# Nanobody substitutions against GrlR

The target is the type III secretion system negative regulator GrlR, from Alphaproteobacteria.

Target sequence: MLLKGLYKVEFETPRRKAVGVIFASDGRLHGGSSAFAYIGAYEQQGQTIQGTITARRHTSDPAIQSVFGVDEVRVDFHGSTIGDYAQVEGMAAEAPSLGFKALLTRISQ

Starting nanobody, numbered sequentially rather than by an antibody scheme: EVQLVESGGGLVQAGGSLRLSCAASGFTVGDNNMYWYRQAPGKEREWVAAIYTDGSTDYADSVKGRFTISRDNSKNTVYLQMNSLKPEDTAVYYCNVDIMVGPFDFRQYWGQGTQVTVSS

Folding the sequences together gives this model.
């Protein structure tokens, strides 16, 4: 199954859980919040996916902070697709103890 | 609406104890990381203690062994038990919650604070 469309993303780090959305199309990933943009790229071979995502602050709001403690971070991830789902794991070089896991569920094409 | 209301502060002699409470509304305490901070006169606000969603806790070095953070999910309340108080612990104590607003980012909310004064 090709990773493409709008996905619900259930994120998990050792001490935090969150839910959001991300759009995947043609090897590109896009998402955001009121203060951060999430921009990435992925490659898929069969059921295997790998890529990067960058979390970058776009709006100054002192009340909103990154779980990685920085205003820009690149996160490497790898995982696999299972039907309308994908499972990934990742980490950032700036915070290697703060790995994440995510489950992606397709909402729309 | 998210609200945090601290209570339990007061005047206490050095070596004494106080228990602070943080009553929360607009979110579930057990589903979020909860924190205590403090701010002494003329100083920047500093982190004191954390209790995480998995129930684990963490403390600033200056309070380890003397302070204990806990929660009661049935009352939607977080506590800070402060023992062996020192004059250096004199500060306004703030309750804080981080509420996720995106996959990797969160918004901080603060209470109004409660004054703790430790006399020598």
């Amino acid at each position: 199954m090709l990773l493409k469309g709008l996905y619900k993303v259930e994120f998990e780090t050792p001490r935090r859980k969150a839910v959001g959305v991300i759009f995947a199309s043609d090897g590109r990933l896009h998402g955001g919040s009121s203060a951060f943009a999430y921009i990435g790229a992925y490659e898929q071979q069969g059921q295997t996916i790998q890529g990067t995502i960058t979390a970058r602050r776009h709006t100054s709001d002192p009340a909103i902070q990154s779980v990685f403690g920085v205003d820009e971070v690149r996160v490497d991830f790898h995982g696999s697709t299972i039907g309308d789902y994908a499972q990934v794991e990742g980490m950032a070089a700036e915070a290697p103890s703060l790995g994440f896991k995510a489950l992606l569920t397709r909402i729309s094409q | 609406e998210v609200q945090l209301v601290e209570s339990g502060g007061g005047l206490v002699q050095a070596g004494g104890s106080l228990r602070l409470s943080c009553a929360a509304s607009g979110f579930t305490v057990g589903d979020n990381n909860m924190y205590w901070y403090r701010q002494a006169p003329g100083k920047e606000r500093e982190w004191v203690a954390a209790i995480y969603t998995d129930g684990s806790t963490d403390y600033a070095d200056s309070v380890k062994g003397r302070f204990t953070i806990s929660r009661d999910n049935s009352k939607n309340t977080v506590y800070l038990q402060m023992n062996s108080l020192k004059p250096e612990d004199t500060a306004v104590y703030y309750c804080n919650v981080d509420i996720m607003v995106g996959p990797f980012d969160f918004r901080q909310y603060w209470g109004q604070g409660t004054q703790v004064t430790v006399s020598s």

All structures and binding changes here are computed rather than measured, reflecting how a structure prediction model rates each mutant's interface.

1. What happens when the starting nanobody, the first baseline, has threonine in place of Ser56 and leucine in place of Phe106? Prediction: The pair is predicted to impair binding severely, leaving no reliable pose. In the baseline, Ser56 in CDR2 only grazes target Arg15, while Phe106 in CDR3 rests against target Arg16, Gln65, Ser66 and Val67. Losing the ring is the likelier cause, though neither substitution is tested alone.

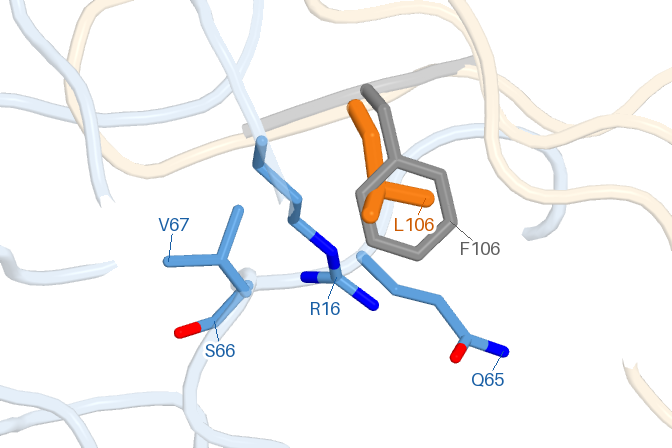
Leucine (orange) in place of binder Phe106 (gray), with target Arg16, Gln65, Ser66 and Val67 (blue). Dashes in these pictures mark polar contacts in a single prediction; a bond that most other predictions lack is treated as absent in the text.

2. How does the binder fare with leucine in place of Phe104 and asparagine in place of Asp105? Prediction: Binding is expected to be greatly impaired, and the mutant cannot be placed confidently. Phe104 sits among target Phe11, Tyr38, Val67, Phe68 and Phe100, and Asp105 hydrogen-bonds to target Ser33 and Tyr38. Leucine may underfill the aromatic pocket, and neutral asparagine may accept those bonds less well.

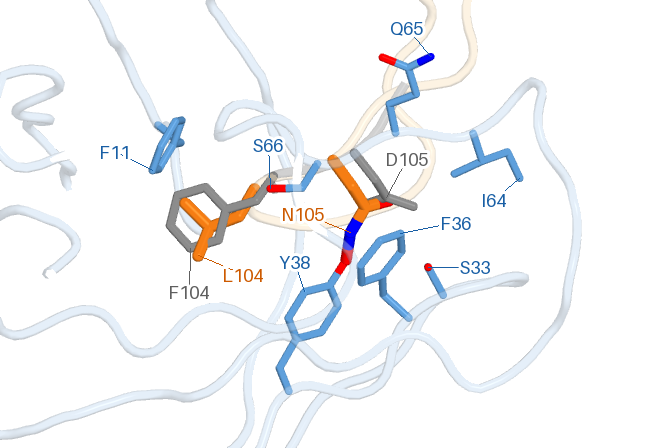
Leucine and asparagine in place of binder Phe104 and Asp105, with target Phe11, Ser33, Phe36 and Tyr38.

3. What about tryptophan in place of binder Asp105 and serine in place of Phe106? Prediction: These are predicted to impair binding sharply. No dependable pose emerges, but tryptophan removes the carboxylate that bonds to target Ser33 and Tyr38, and serine offers little to pack against target Gln65, Ser66 and Val67. Either loss could be responsible.

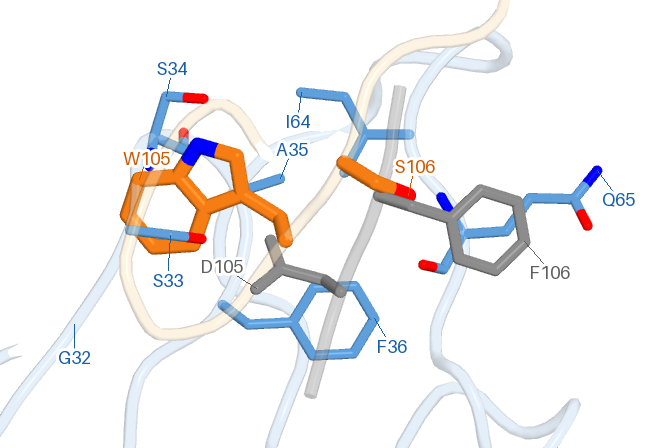
Tryptophan and serine in place of binder Asp105 and Phe106, overlaid on the baseline pose near target Ser33, Phe36, Ile64 and Gln65.

4. What does leucine in place of binder Thr53 do? Prediction: It is predicted to improve binding. Threonine only brushes target Arg15, whereas leucine lies along target Arg15, Arg16 and Lys17. These charged residues have long hydrocarbon stems, which probably suit a longer nonpolar partner. This mutant becomes the baseline.

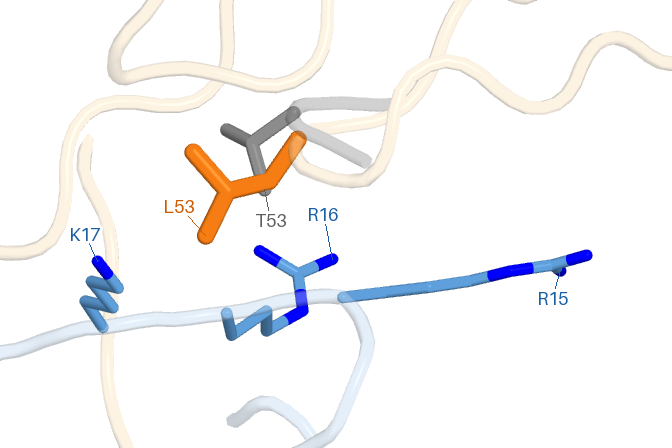
Leucine in place of binder Thr53, with target Arg15, Arg16 and Lys17.

5. How does the binder respond to arginine in place of Ser56 and glutamine in place of Gly102? Prediction: Modelled binding is badly impaired, and the pose is uncertain. Ser56 lies near target Arg15, which could repel another arginine. Gly102 makes only glancing contact with target Ala18, Ser33 and Tyr38, but CDR3 may need its small size or backbone flexibility.

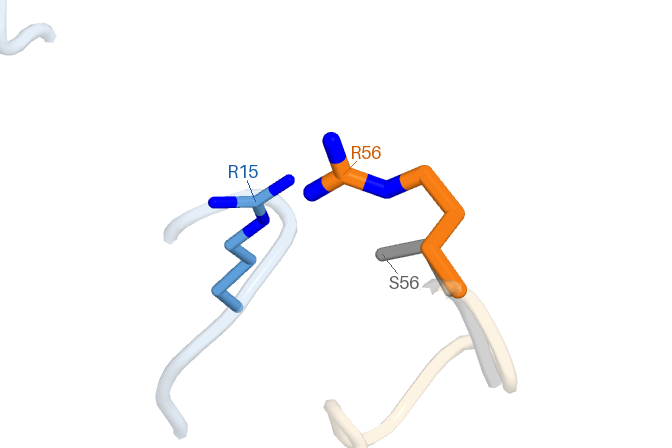
Arginine in place of binder Ser56, overlaid on the baseline pose beside target Arg15.

6. What follows from alanine in place of binder Asp98 and isoleucine in place of Val101? Prediction: Together they are predicted to improve binding. Isoleucine settles against target Ser33 and Ile64, which valine hardly reaches in the baseline. Alanine gives up a salt bridge to target Arg16 and makes no steady contact, and binder Phe106 also loses touch with that arginine. The added packing may outweigh these losses, but the two effects are not separated. Both substitutions join the baseline.

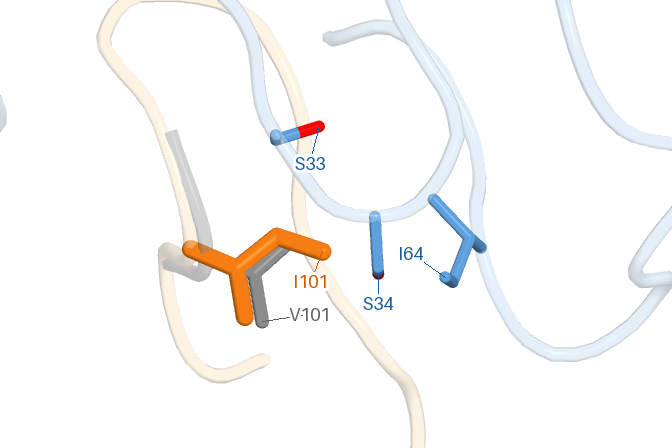
Isoleucine in place of binder Val101, with target Ser33, Ser34 and Ile64.

7. What is the effect of tryptophan in place of binder Phe104? Prediction: This substitution alone is predicted to impair binding severely, with no trustworthy pose. Phe104 nestles among target Phe11, Tyr38, Val67, Phe68, Val75 and Phe100, while its backbone hydrogen-bonds to target Tyr38 and Val67. Tryptophan is also aromatic, so its greater size or different shape is probably the difficulty.

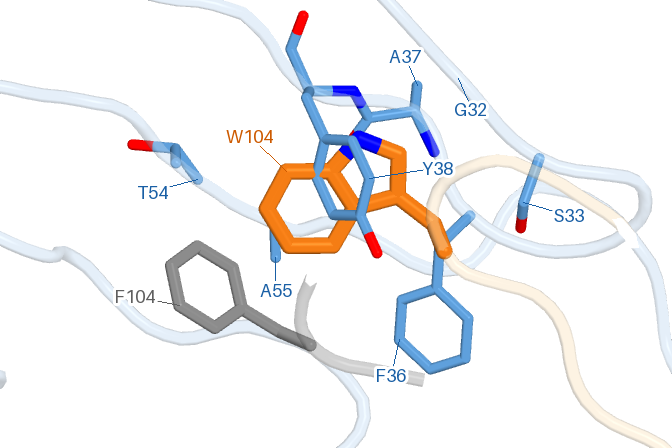
Tryptophan in place of binder Phe104, overlaid on the baseline pose near target Phe36, Tyr38 and Ala55.

8. What if the binder has glutamate in place of Asp31 and methionine in place of Tyr52? Prediction: A large impairment of binding is predicted, and the mutant's placement is unresolved. Asp31 in CDR1 forms a salt bridge with target Lys17, and Tyr52 leans on target Arg15. Glutamate keeps the charge but changes its reach, while methionine lacks a flat ring to lay against arginine. Either could matter.

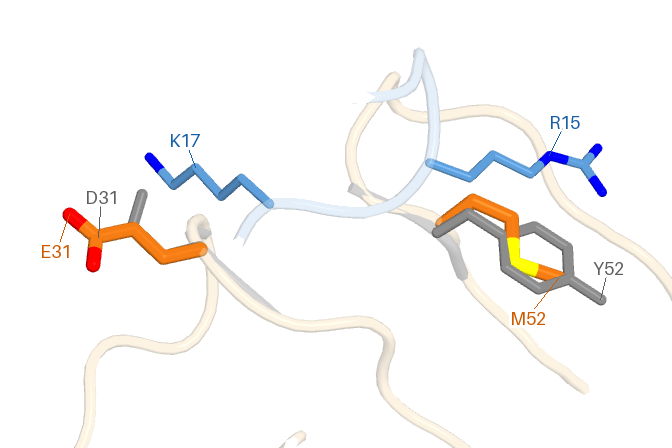
Glutamate and methionine in place of binder Asp31 and Tyr52, overlaid on the baseline pose with target Arg15 and Lys17.

9. How does arginine in place of binder Phe104 fare? Prediction: It is predicted to impair binding greatly, and no convincing pose results. Taking phenylalanine's seat would bury a charge among target Phe11, Val67, Phe68, Val75 and Phe100. Together with the tryptophan mutant, this suggests a pocket selective for both shape and nonpolar character.

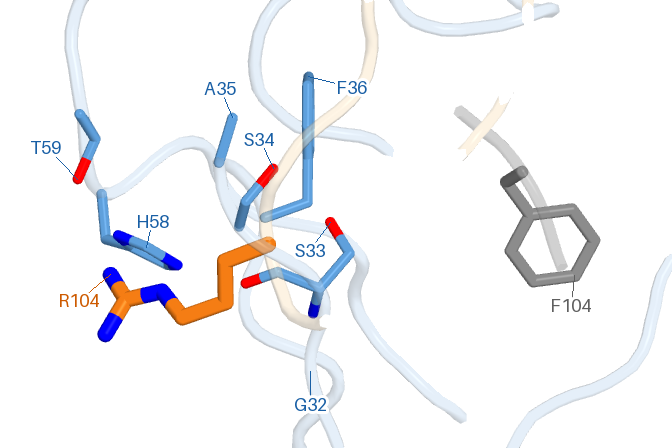
Arginine in place of binder Phe104, overlaid on the baseline pose near target Ser33, Phe36 and His58.

10. What comes of histidine in place of binder Pro103 and lysine in place of Arg107? Prediction: Computed binding is heavily impaired, with the pose left in doubt. Pro103 touches the rings of target Phe11 and Tyr38, where histidine may be too polar or the wrong shape. Arg107 forms a salt bridge with target Asp61 and lies against target Ala63 and Ile64. Lysine preserves the charge, but perhaps not that geometry.

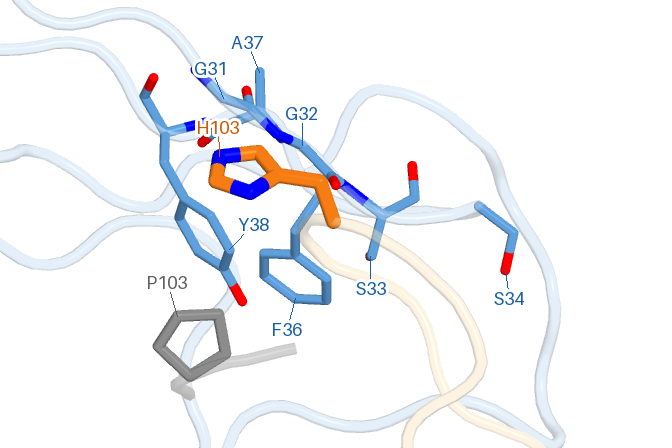
Histidine in place of binder Pro103, overlaid on the baseline pose near target Ser33, Phe36 and Tyr38.

11. What happens with isoleucine in place of both binder Asn33 and Pro103? Prediction: The pair is predicted to improve binding. Ile103 keeps proline's contacts with target Phe11 and Tyr38 and also reaches target Val9 and Gly20. Its backbone, which has the amide hydrogen that proline lacks, now hydrogen-bonds to target Tyr38. Ile33 trades a hydrogen bond to the backbone of target Arg15 for packing against target Arg16, while binder Leu53 gains a backbone bond to Arg15. Fuller nonpolar contact at either site may explain the gain. Both isoleucines enter the baseline.

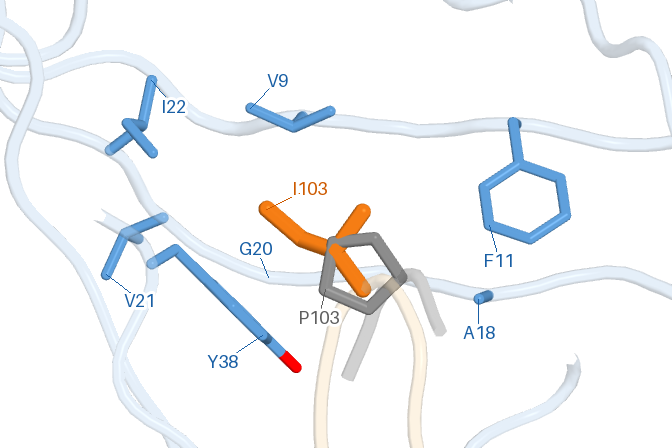
Isoleucine in place of binder Pro103, with target Val9, Phe11, Gly20 and Tyr38.

12. What about serine in place of binder Thr57 and leucine in place of Asp105? Prediction: Binding is expected to be severely impaired, and the model finds no secure pose. Thr57 merely skims target Arg15, so suspicion falls on position 105. Leucine might preserve the packing against target Phe36 and Ile64, but its side chain cannot hydrogen-bond to target Ser33 and Tyr38.

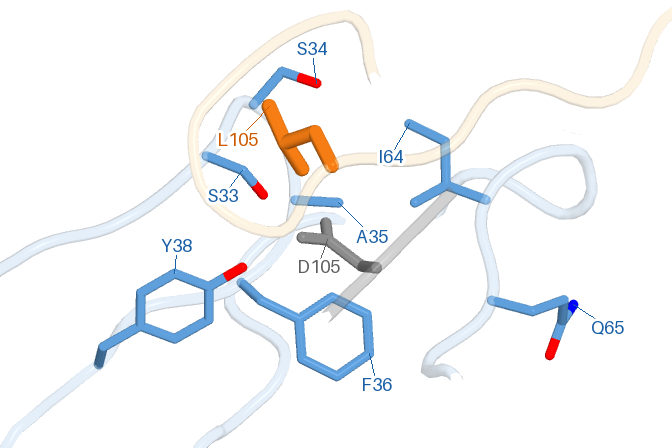
Leucine in place of binder Asp105, overlaid on the baseline pose with target Ser33, Phe36, Tyr38 and Ile64.

13. What does glutamine in place of binder Thr57 do? Prediction: It is predicted to leave binding essentially unchanged. Threonine scarcely meets target Arg15 and glutamine finds no lasting partner, so this position seems to contribute little. The baseline keeps Thr57.

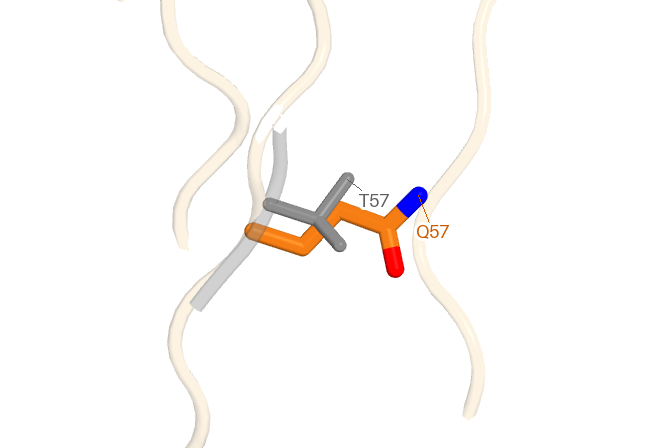
Glutamine in place of binder Thr57, with no target residue near enough to draw.

14. How does the binder fare with threonine in place of Leu53 and tyrosine in place of Ile103? Prediction: These are predicted to impair binding sharply, leaving no credible pose. Threonine undoes the earlier favorable substitution beside target Arg15, Arg16 and Lys17. Tyrosine may also be too bulky for the space isoleucine fills between target Val9, Phe11, Gly20 and Tyr38.

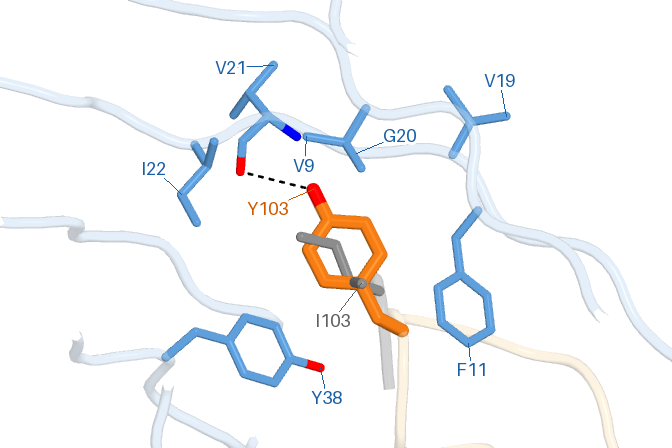
Tyrosine in place of binder Ile103, with target Val9, Phe11, Gly20 and Tyr38.

15. What follows from phenylalanine in place of binder Tyr52 and valine in place of Ile103? Prediction: Modelled binding is impaired. Phe52 still rests on target Arg15, and Val103 retains isoleucine's packing partners and its backbone bond to target Tyr38. The mutant loses just a hydroxyl and a methyl group, and the contacts do not explain the decline.

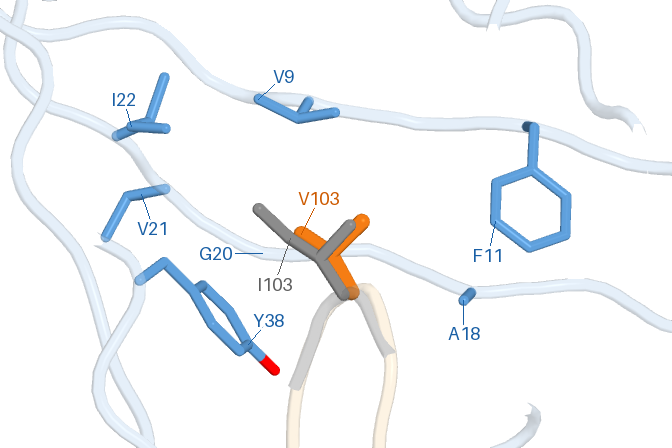
Valine in place of binder Ile103, with target Val9, Phe11, Gly20 and Tyr38.

16. What if the binder has aspartate in place of Tyr52 and isoleucine in place of Asp105? Prediction: The combination is predicted to impair binding greatly. Asp52 swaps packing for a salt bridge with target Arg15. Ile105 touches target Phe36, Ala55 and Ser66, but the hydrogen bonds to target Ser33 and Tyr38 disappear. The pose shifts, giving binder Met100 and Ile103 new contacts, while Leu53 loses its backbone bond to target Arg15 and its packing against Arg16 and Lys17. The gains apparently cannot offset these losses.

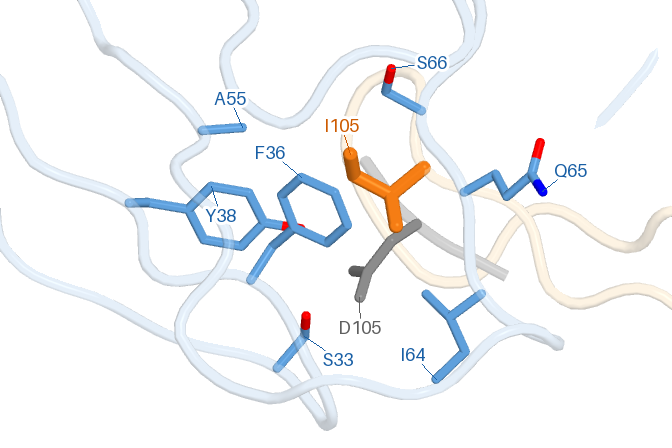
Isoleucine in place of binder Asp105, with target Ser33, Phe36, Tyr38, Ala55 and Ser66.

17. What comes of tryptophan in place of binder Ser56 and histidine in place of Ile101? Prediction: Binding is predicted to be strongly impaired. His101 keeps the packing against target Ser33 and Ile64 and adds a hydrogen bond to target Ser34. Trp56 lies against target Arg15, which loses its hydrogen bond with binder Ser56 and its salt bridge with binder Asp58. Binder Phe104 also exchanges target Val75 for Ala55. Disrupting the polar contacts around Arg15 is a plausible cause, though histidine may contribute.

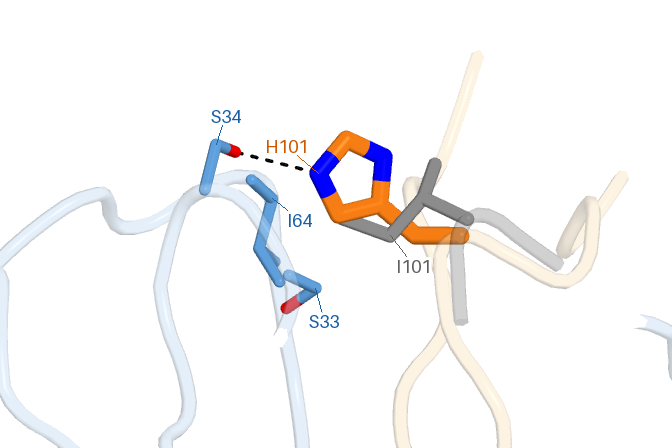
Histidine in place of binder Ile101, with target Ser33, Ser34 and Ile64.

18. What is the effect of aspartate in place of binder Met100? Prediction: It is predicted to impair binding. Methionine spans target Arg16, Ala18 and Val67. Aspartate keeps the Ala18 contact and forms a salt bridge with Arg16, but no longer reaches Val67. Target Arg16 also gains a hydrogen bond with the backbone of binder Ile103 and loses contact with binder Ile33. Nonpolar packing appears to be worth more here than a charge pair.

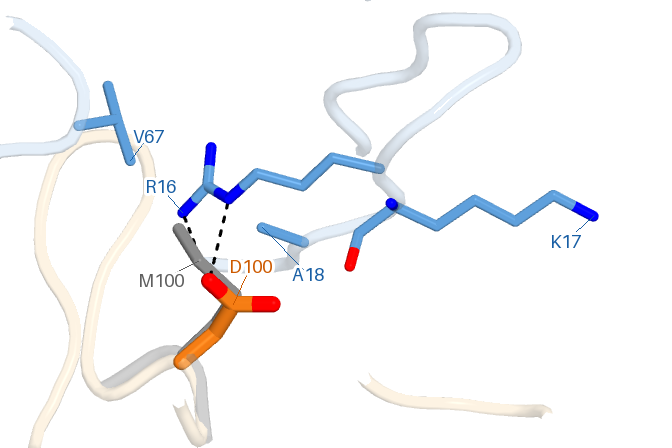
Aspartate in place of binder Met100, with target Arg16, Lys17, Ala18 and Val67.

The best design overall is mutant 11, with isoleucine in place of Asn33, Val101 and Pro103, leucine in place of Thr53, and alanine in place of Asp98. Together these are predicted to improve binding greatly over the start, and the modelled interface is moderately confident.

Final sequence: EVQLVESGGGLVQAGGSLRLSCAASGFTVGDNIMYWYRQAPGKEREWVAAIYLDGSTDYADSVKGRFTISRDNSKNTVYLQMNSLKPEDTAVYYCNVAIMIGIFDFRQYWGQGTQVTVSS

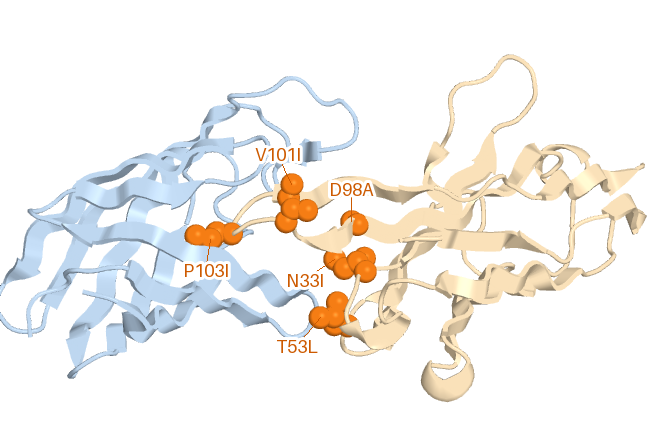
The final complex, with the target pale blue, the binder pale orange and the side chains that differ from the start as orange spheres.

Against GrlR, the predictions favor an interface centered on CDR3. Binder position 104 calls for phenylalanine, in the pocket lined by target Tyr38, Val67, Phe68, Val75 and Phe100. The best design sets isoleucine at 103 against target Val9 and Phe11, and aspartate at 105 to bond with target Ser33 and Tyr38, though both preferences rest on paired substitutions. Binder Met100, Ile101 and Phe106 supply nonpolar packing, the backbones of Phe104, Phe106 and Gln108 pair with those of target Val67, Gln65 and Ala63, and binder Arg107 meets target Asp61.

A second patch surrounds target Arg15, Arg16 and Lys17. Here the predictions favor packing from binder Leu53, accompanied by Ile33 and the ring of Tyr52, with Ser56 and Asp58 as polar partners for target Arg15.

The predictions argue against a larger or charged side chain at binder position 104. Less directly, they disfavor rings such as histidine or tyrosine at 103, removing the carboxylate at 105, and shrinking Phe106. They also discourage trading packing for a salt bridge: the mutants that gain one at 52 or 100 are predicted to bind less well, while the mutant that gives one up at 98 and adds packing at 101 is predicted to bind better.